# Reading an antibody interface, swap by swap

The target was an acetyl-CoA dehydrogenase-like C-terminal domain-containing protein from Gammaproteobacteria, and the binder was an antibody Fv. All structures and outcomes here were computed, not measured.

Target sequence: MFADEIRHFTANASAELGEFTQPLNAAVDTLDELTAWLLDRAQGNPNEIGAASVEYLQVFGYTAYAYMWALMAKAAIGKATEDDFYAGKLGTARFYFARLLPRIHSLSASVKAGSESLYELDVAHF

Starting design: VH: QVQLVQSGAEVKKPGASVKVSCKASGYIFRFAYIHWVRQAPGQGLEWMGYIYPKDDLTKYNEKFKGKATMTSDTSASTAYMELSSLRSDDTAVYYCARKRTGGAYLAYWGQGTTVTVSS VL: DIVMTQSPSTLSASVGDRVTITCKASQSVGDYFAWYQQKPGKAPKLLISDASTLQSGVPSRFSGSGSGTEFTLTISSLQPDDFATYFCQQVLALPQTFGQGTKLEIK

Predicted starting complex, target first:
């Protein structure tokens, strides 16, 4: 559900937002992959879910903040040349995407590093 | 071991329709975009659009809106592209392709489906 | 749409030669750029992602450089397997777009 909202946003965003929508789409891909990976592994070992849950929630949080900053960038991008407030917001969005969002890569590796197997999860449990 | 296997070549008359299939394996189908790319004879590659099967989210290159319809069947792990009102300039090889998760580039390709439109 | 323009359209070269193919974007695409190789009758194969990242299994004689609007694919010493058509692609903006291709032929 949350990932669906992000994908609809990126599918309909203007080309000028590409620097935000491309990495945002990559982040939501990562989140869905981790969900799929956990569902596949959950068939074998329920304890794998607990081992990975903190890092999974962190990827979710970083992705959610990336979406918020992309919405801010959308609001700011047409106004940034004339208004320092919006130029500042756009700059902060670029900083978030360049410096903070990439942390999902190491967190994703941690989710997958769990123990030997995971058991299947129903989407409703998330 | 991601694989995309497409349906066979088609020969059609102008005005007909064709539906190309792309059967996926080696991953959970509903959680990855399927892209479609066209290559007309003697020409380069054209991105046609994508579908995200989990929610049937589609995005079309404006050039192909009204011509192409992308759908999927999650129970069959298969994506489809239907071309309507075929013309001779729709003659091309049509590829399905998939990016790596978290990436942006088409890393996995089907073998291509040749569609020939002739009178 | 962002137009990707490759040069040259055709390049004749011999085994052992160093070759360079260029691709220019009509506006900046940052590093959201890739190179593909295609042999007759085959699907394209991703060679280089993010302008310069070599894909697994691609020989080290291939390299990519550039950012923004101008990108270069270099093959340092041609091998017989390298005679193919090469395509660039931008993925920053939708629609995604490819260059028109560069055919690399045996001299």
């Amino acid at each position: 559900m949350f990932a669906d909202e992000i994908r609809h946003f990126t599918a309909n965003a203007s080309a000028e937002l590409g620097e935000f929508t491309q990495p945002l789409n990559a982040a939501v891909d990562t989140l869905d992959e981790l969900t799929a990976w956990l569902l596949d592994r959950a068939q074998g070992n329920p304890n794998e879910i607990g081992a990975a849950s903190v890092e999974y929630l962190q990827v979710f949080g970083y992705t959610a903040y990336a979406y918020m900053w992309a919405l801010m960038a959308k609001a700011a991008i047409g106004k940034a040349t004339e208004d320092d407030f919006y130029a500042g917001k756009l700059g902060t969005a670029r900083f978030y995407f360049a410096r903070l969002l990439p942390r999902i890569h190491s967190l994703s590796a941690s989710v997958k590093a769990g123990s030997e197997s995971l058991y299947e999860l129903d989407v409703a449990h998330f | 071991q991601v694989q995309l296997v497409q349906s066979g070549a088609e020969v059609k008359k102008p005005g007909a329709s064709v539906k190309v299939s792309c059967k996926a394996s080696g991953y959970i189908f509903r959680f990855a975009y399927i892209h479609w790319v066209r290559q007309a004879p003697g020409q380069g590659l054209e991105w046609m659009g994508y579908i995200y099967p989990k929610d049937d989210l589609t995005k079309y290159n404006e050039k192909f809106k009204g011509k192409a319809t992308m759908t999927s069947d999650t129970s069959a792990s298969t994506a489809y592209m239907e071309l309507s009102s075929l013309r001779s300039d729709d003659t091309a090889v049509y590829y399905c392709a998939r990016k790596r998760t978290g990436g942006a580039y088409l890393a996995y390709w089907g073998q291509g489906t040749t569609v020939t439109v002739s009178s | 749409d962002i137009v990707m323009t490759q040069s040259p359209s055709t390049l004749s070269a011999s085994v052992g030669d160093r070759v360079t193919i260029t691709c220019k974007a009509s506006q900046s695409v940052g590093d959201y750029f890739a190179w593909y190789q295609q042999k007759p009758g085959k699907a394209p194969k991703l060679l280089i992602s993010d302008a310069s990242t070599l894909q697994s299994g691609v020989p080290s004689r291939f390299s990519g450089s550039g950012s923004g609007t101008e990108f270069t694919l270099t093959i340092s010493s041609l091998q017989p397997d390298d005679f193919a058509t090469y395509f660039c692609q931008q993925v920053l903006a939708l629609p995604q777009t490819f260059g028109q291709g560069t055919k690399l032929e045996i001299k």

Binder residues are marked HC (heavy chain) or LC (light chain), and numbering is sequential along each chain.

The starting design sat on a helical, largely acidic surface. HC Y33 and HC Y52 hydrogen-bonded to target R7, HC K99 formed a salt bridge with target D29, and HC F31 rested against target D32 and A36. The light chain gathered around target A15, G18 and Q22.

## 1. HC R30H + HC K59L

In silico, HC R30H + HC K59L sharply lowered affinity relative to the start. HC R30 had no stable contact, whereas HC K59 had hydrogen-bonded to the backbone of target A11. A leucine side chain cannot make that bond, which may explain why no reliable pose emerged.

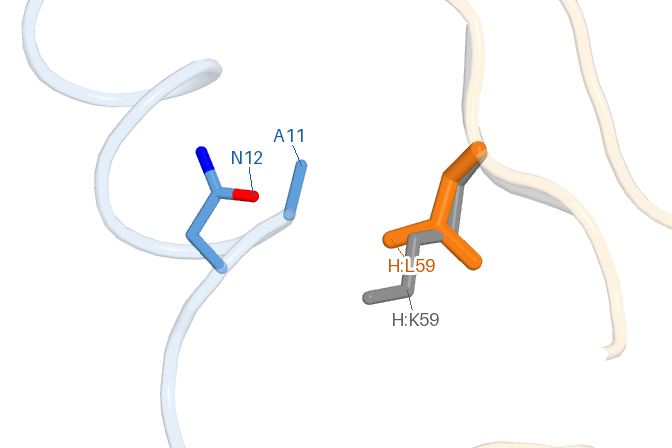
HC K59L overlaid on the earlier pose near target A11 and N12, with the old side chain gray, the new one orange and target residues blue. These views use one predicted model apiece and draw its polar contacts as dashes; a bond that most other predictions lack is treated as absent in the text.

## 2. HC Y33S + HC Y52Q

Carrying HC Y33S + HC Y52Q, the binder was predicted to attach far less firmly. Besides holding target R7, these tyrosines had hydrogen-bonded to target N25 and D32, respectively. Serine and glutamine are polar too, but probably could not replace the rings' reach and packing.

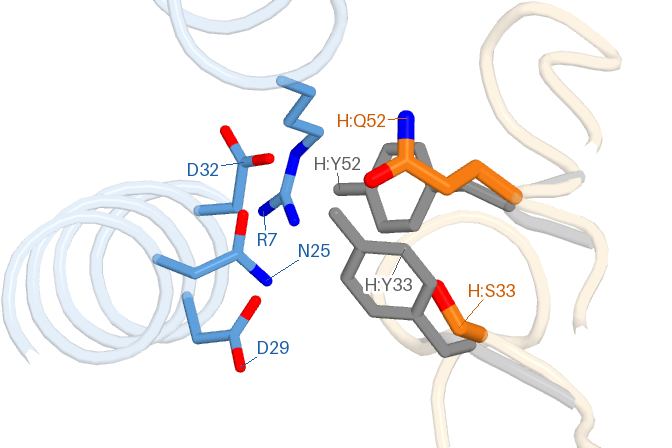
HC Y33S + HC Y52Q overlaid on the earlier pose, with target R7, N25, D29 and D32.

## 3. HC F31H + HC K99N

For HC F31H + HC K99N, the computed verdict was much weaker binding. Neutral asparagine could not keep the salt bridge to target D29, and histidine offered target A36 a more polar ring. Either could have mattered, and the mutant's placement was uncertain.

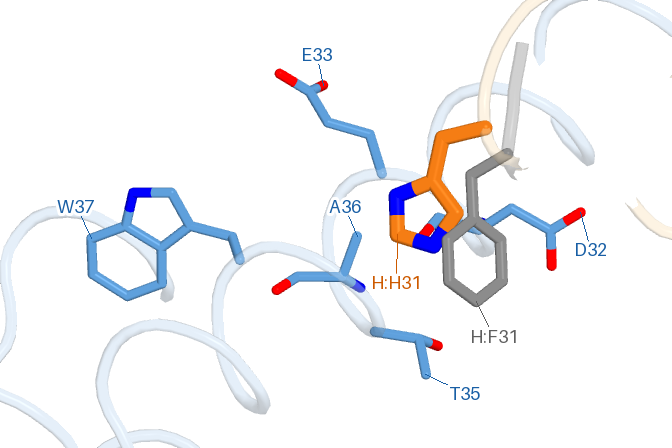
HC F31H overlaid on the earlier pose, near target D32, E33 and A36.

## 4. HC Y50L + LC Y32E

Modelling suggested that HC Y50L + LC Y32E severely hindered recognition. HC Y50 had only grazed target A11, while LC Y32 had leaned on target Q22. Trading that ring for a negative charge near target E19 was a plausible cause.

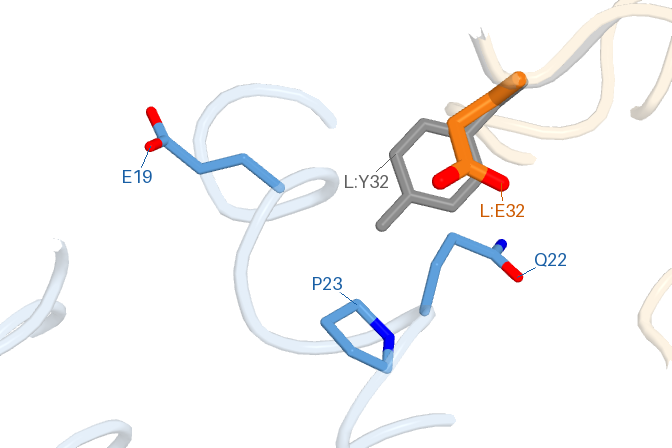
LC Y32E overlaid on the earlier pose, with target E19, Q22 and P23.

## 5. HC D55Y + LC A93V

With HC D55Y + LC A93V present, the binder's hold was expected to loosen. Removing the negative charge beside target D4 might seem helpful, but tyrosine is bulky, and valine enlarged a side chain already against target A15. Crowding was possible, though no dependable pose confirmed it.

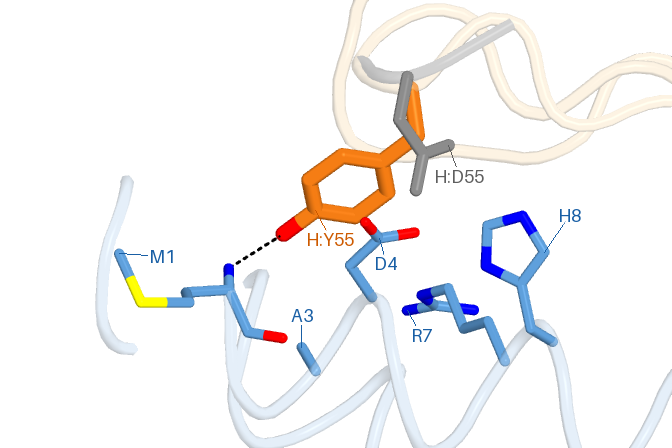
HC D55Y near target D4, R7 and H8.

## 6. HC I28G + HC Y33T

In silico, HC I28G + HC Y33T greatly reduced affinity. HC I28 had merely brushed target A36, so suspicion fell on losing HC Y33. Threonine, like serine, was probably too short to span target R7 and N25.

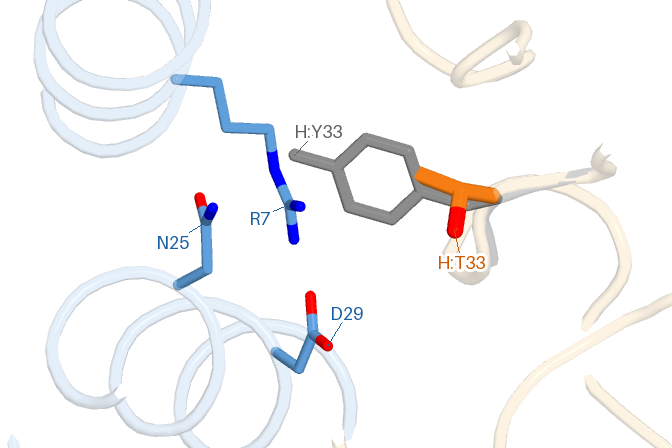
HC Y33T with target R7, N25 and D29.

## 7. HC F31L + HC G103Y

Carrying HC F31L + HC G103Y, the binder was predicted to attach more firmly. The leucine stayed against target D32 but gave up target A36, while a glancing contact at HC position 103 moved from target D29 to A26. These contacts did not explain the gain. Both swaps were carried forward in the best design so far.

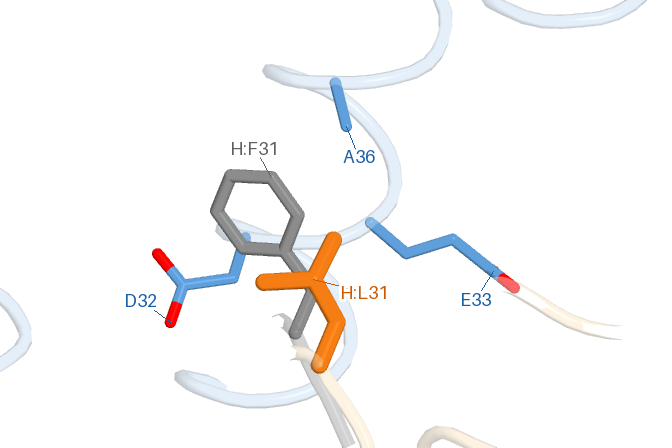
HC F31L with target D32, E33 and A36.

## 8. HC Y52W + LC L94E

For HC Y52W + LC L94E, computed binding was weaker than for the best design so far. Tryptophan still lay against target R7 but lost the hydrogen bonds to target R7 and D32, suggesting that tyrosine's hydroxyl mattered. The glutamate settled against target G18 and Q22. Among other rearrangements, HC K54 lost a salt bridge to target D32, and HC K59 switched backbone partners from target A11 to T10 and A13.

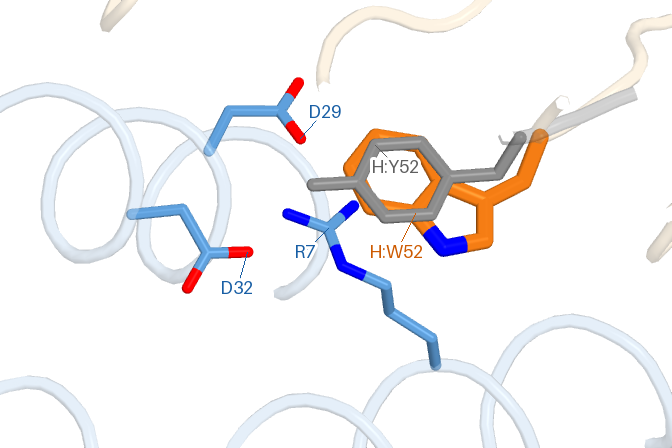
HC Y52W with target R7, D29 and D32.

## 9. LC V91I + LC L92I

Modelling suggested that LC V91I + LC L92I strongly impaired recognition. The backbone of LC V91 had hydrogen-bonded to target Q22, and LC L92 had covered target G18 and E19. Both swaps kept the side chains hydrophobic, so this loop may be sensitive to shape.

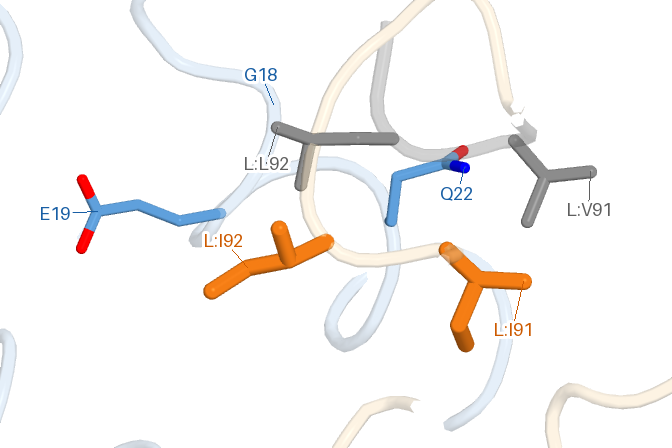
LC V91I + LC L92I with target G18, E19 and Q22.

## 10. HC K99P + LC Y32F

With HC K99P + LC Y32F present, the hold was expected to loosen greatly. Proline removed the charge paired with target D29 and may have distorted the loop. Phenylalanine kept the ring that had met target Q22 and P23, making it the milder change chemically.

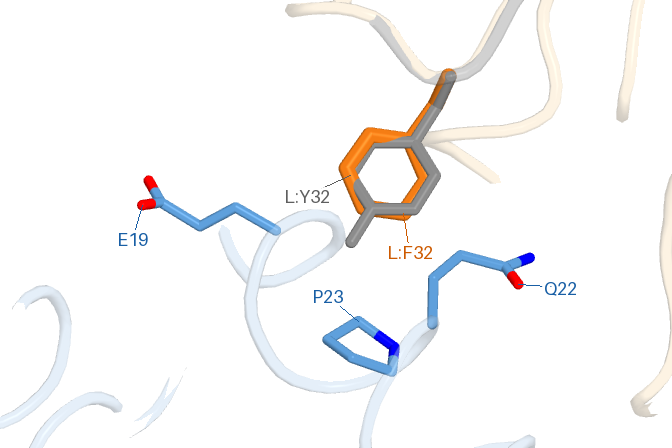
LC Y32F overlaid on the earlier pose, with target E19, Q22 and P23.

## 11. HC Y103G + LC A93S

In silico, HC Y103G + LC A93S cut affinity steeply. One swap removed a ring that had skimmed target A26, and the other added a hydroxyl beside target A15. A floppier loop or a poorly accommodated polar group could be responsible, but no trustworthy pose distinguished them.

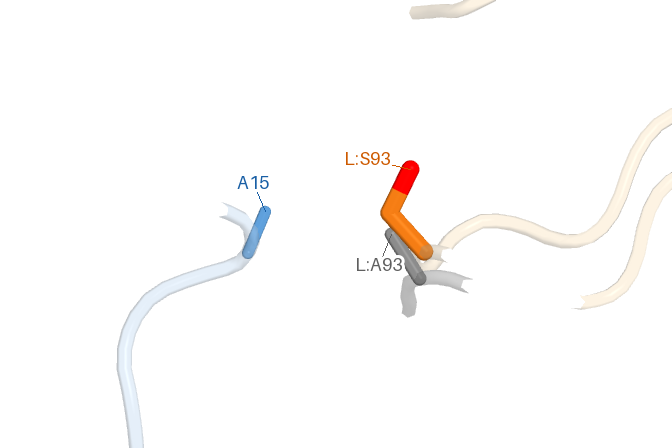
LC A93S beside target A15.

## 12. HC Y52H + HC G102F

Carrying HC Y52H + HC G102F, the binder was predicted to attach much less firmly. Histidine probably could not reproduce tyrosine's bonds to target R7 and D32. HC G102 had sat close to target A26, D29 and T30, where a phenyl ring may not fit.

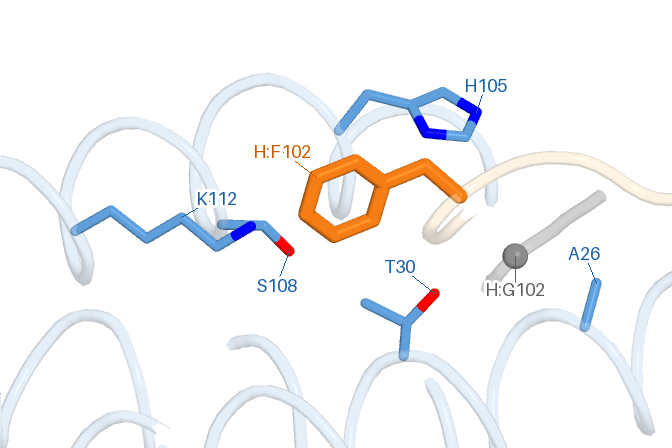
HC G102F near target A26, T30 and H105.

## 13. HC A104L + LC A93G

For HC A104L + LC A93G, the computed verdict was improved binding. Leucine pressed against target Q22, which alanine had scarcely reached, while glycine eased off target A15. LC Y32 gained packing and a hydrogen bond to the backbone of target E19. These gains apparently outweighed losses that included the salt bridge from HC K54 to target D32. Both swaps were kept.

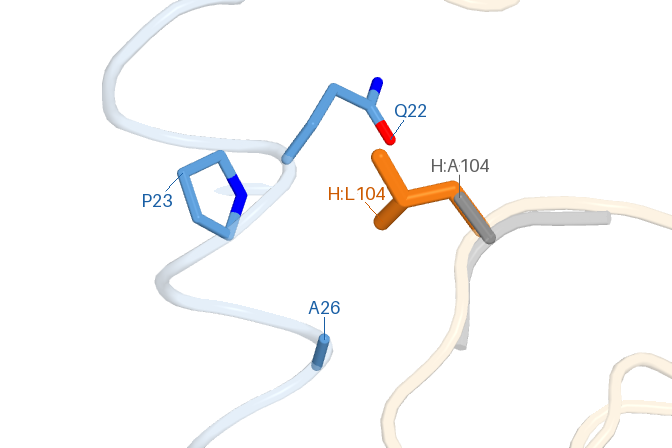
HC A104L with target Q22, P23 and A26.

## 14. LC Y32F + LC L94F

Modelling suggested that LC Y32F + LC L94F enhanced recognition. LC F32 gave up the hydrogen bond to target E19 but lay across target E19, Q22 and P23. LC F94 also reached target Q22, whereas leucine had made no lasting contact. Enclosing that glutamine probably helped, and both swaps were kept. In hindsight, HC K99P was the likelier culprit in mutant 10.

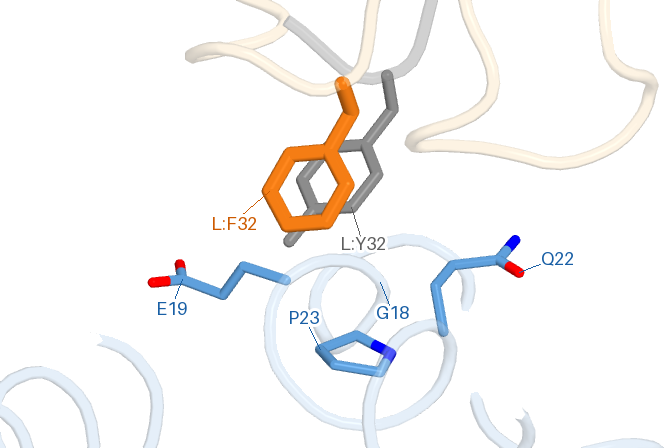
LC Y32F with target G18, E19, Q22 and P23.

## 15. HC Y103T + LC V91E

With HC Y103T + LC V91E present, the hold was expected to loosen dramatically. HC Y103 had by now been resting on target H105, and LC V91 had bonded to target Q22. Neither replacement kept a stable contact. The pose shifted, separating LC L92 from target G18 and LC F94 from target Q22, perhaps partly because glutamate suited this acidic surface poorly.

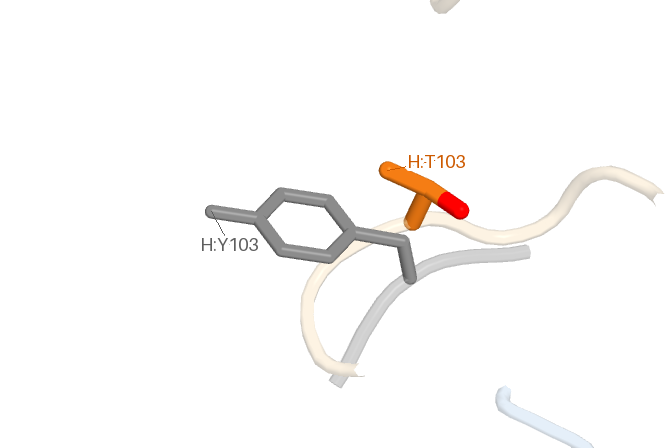
HC Y103T with the old binder overlaid on the new pose and no target residue near enough to draw.

## What this target wants

Mutant 14 ranked best overall, with predicted binding far better than the start and a confidently modelled interface. It carried HC F31L + HC G103Y + HC A104L + LC Y32F + LC A93G + LC L94F.

Final design: VH: QVQLVQSGAEVKKPGASVKVSCKASGYIFRLAYIHWVRQAPGQGLEWMGYIYPKDDLTKYNEKFKGKATMTSDTSASTAYMELSSLRSDDTAVYYCARKRTGYLYLAYWGQGTTVTVSS VL: DIVMTQSPSTLSASVGDRVTITCKASQSVGDFFAWYQQKPGKAPKLLISDASTLQSGVPSRFSGSGSGTEFTLTISSLQPDDFATYFCQQVLGFPQTFGQGTKLEIK

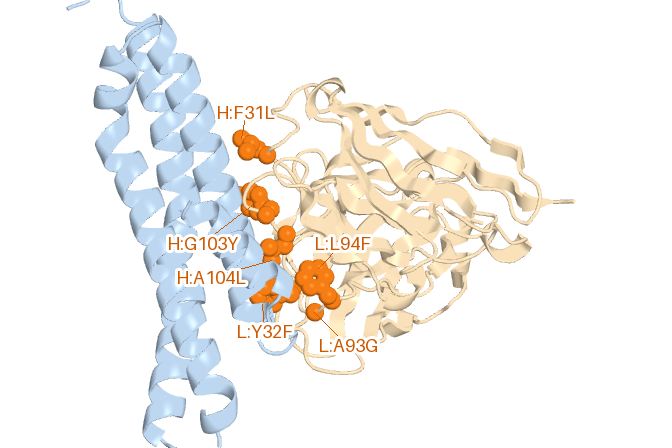
The final complex, with the target pale blue, the binder pale orange and side chains that differ from the start as orange spheres.

Because swaps came in pairs, preferences at single positions remain inferences. On the heavy chain, the predictions favor tyrosines at HC 33 and HC 52 to hydrogen-bond with target R7, and lysine at HC 59 for the backbone of target A11. They also favor keeping HC K99, although its salt bridge to target D29 was not among the final contacts. Leucine at HC 31 and tyrosine at HC 103 supply packing against target D32 and H105.

Around target Q22, the predictions favor a hydrophobic collar: leucine at HC 104 and phenylalanines at LC 32 and LC 94, with LC V91 and LC L92 unchanged and glycine at LC 93. They argue against replacing the tyrosines that hold target R7, adding bulk at HC 102 or LC 93, and placing glutamate in the light chain's contact loops.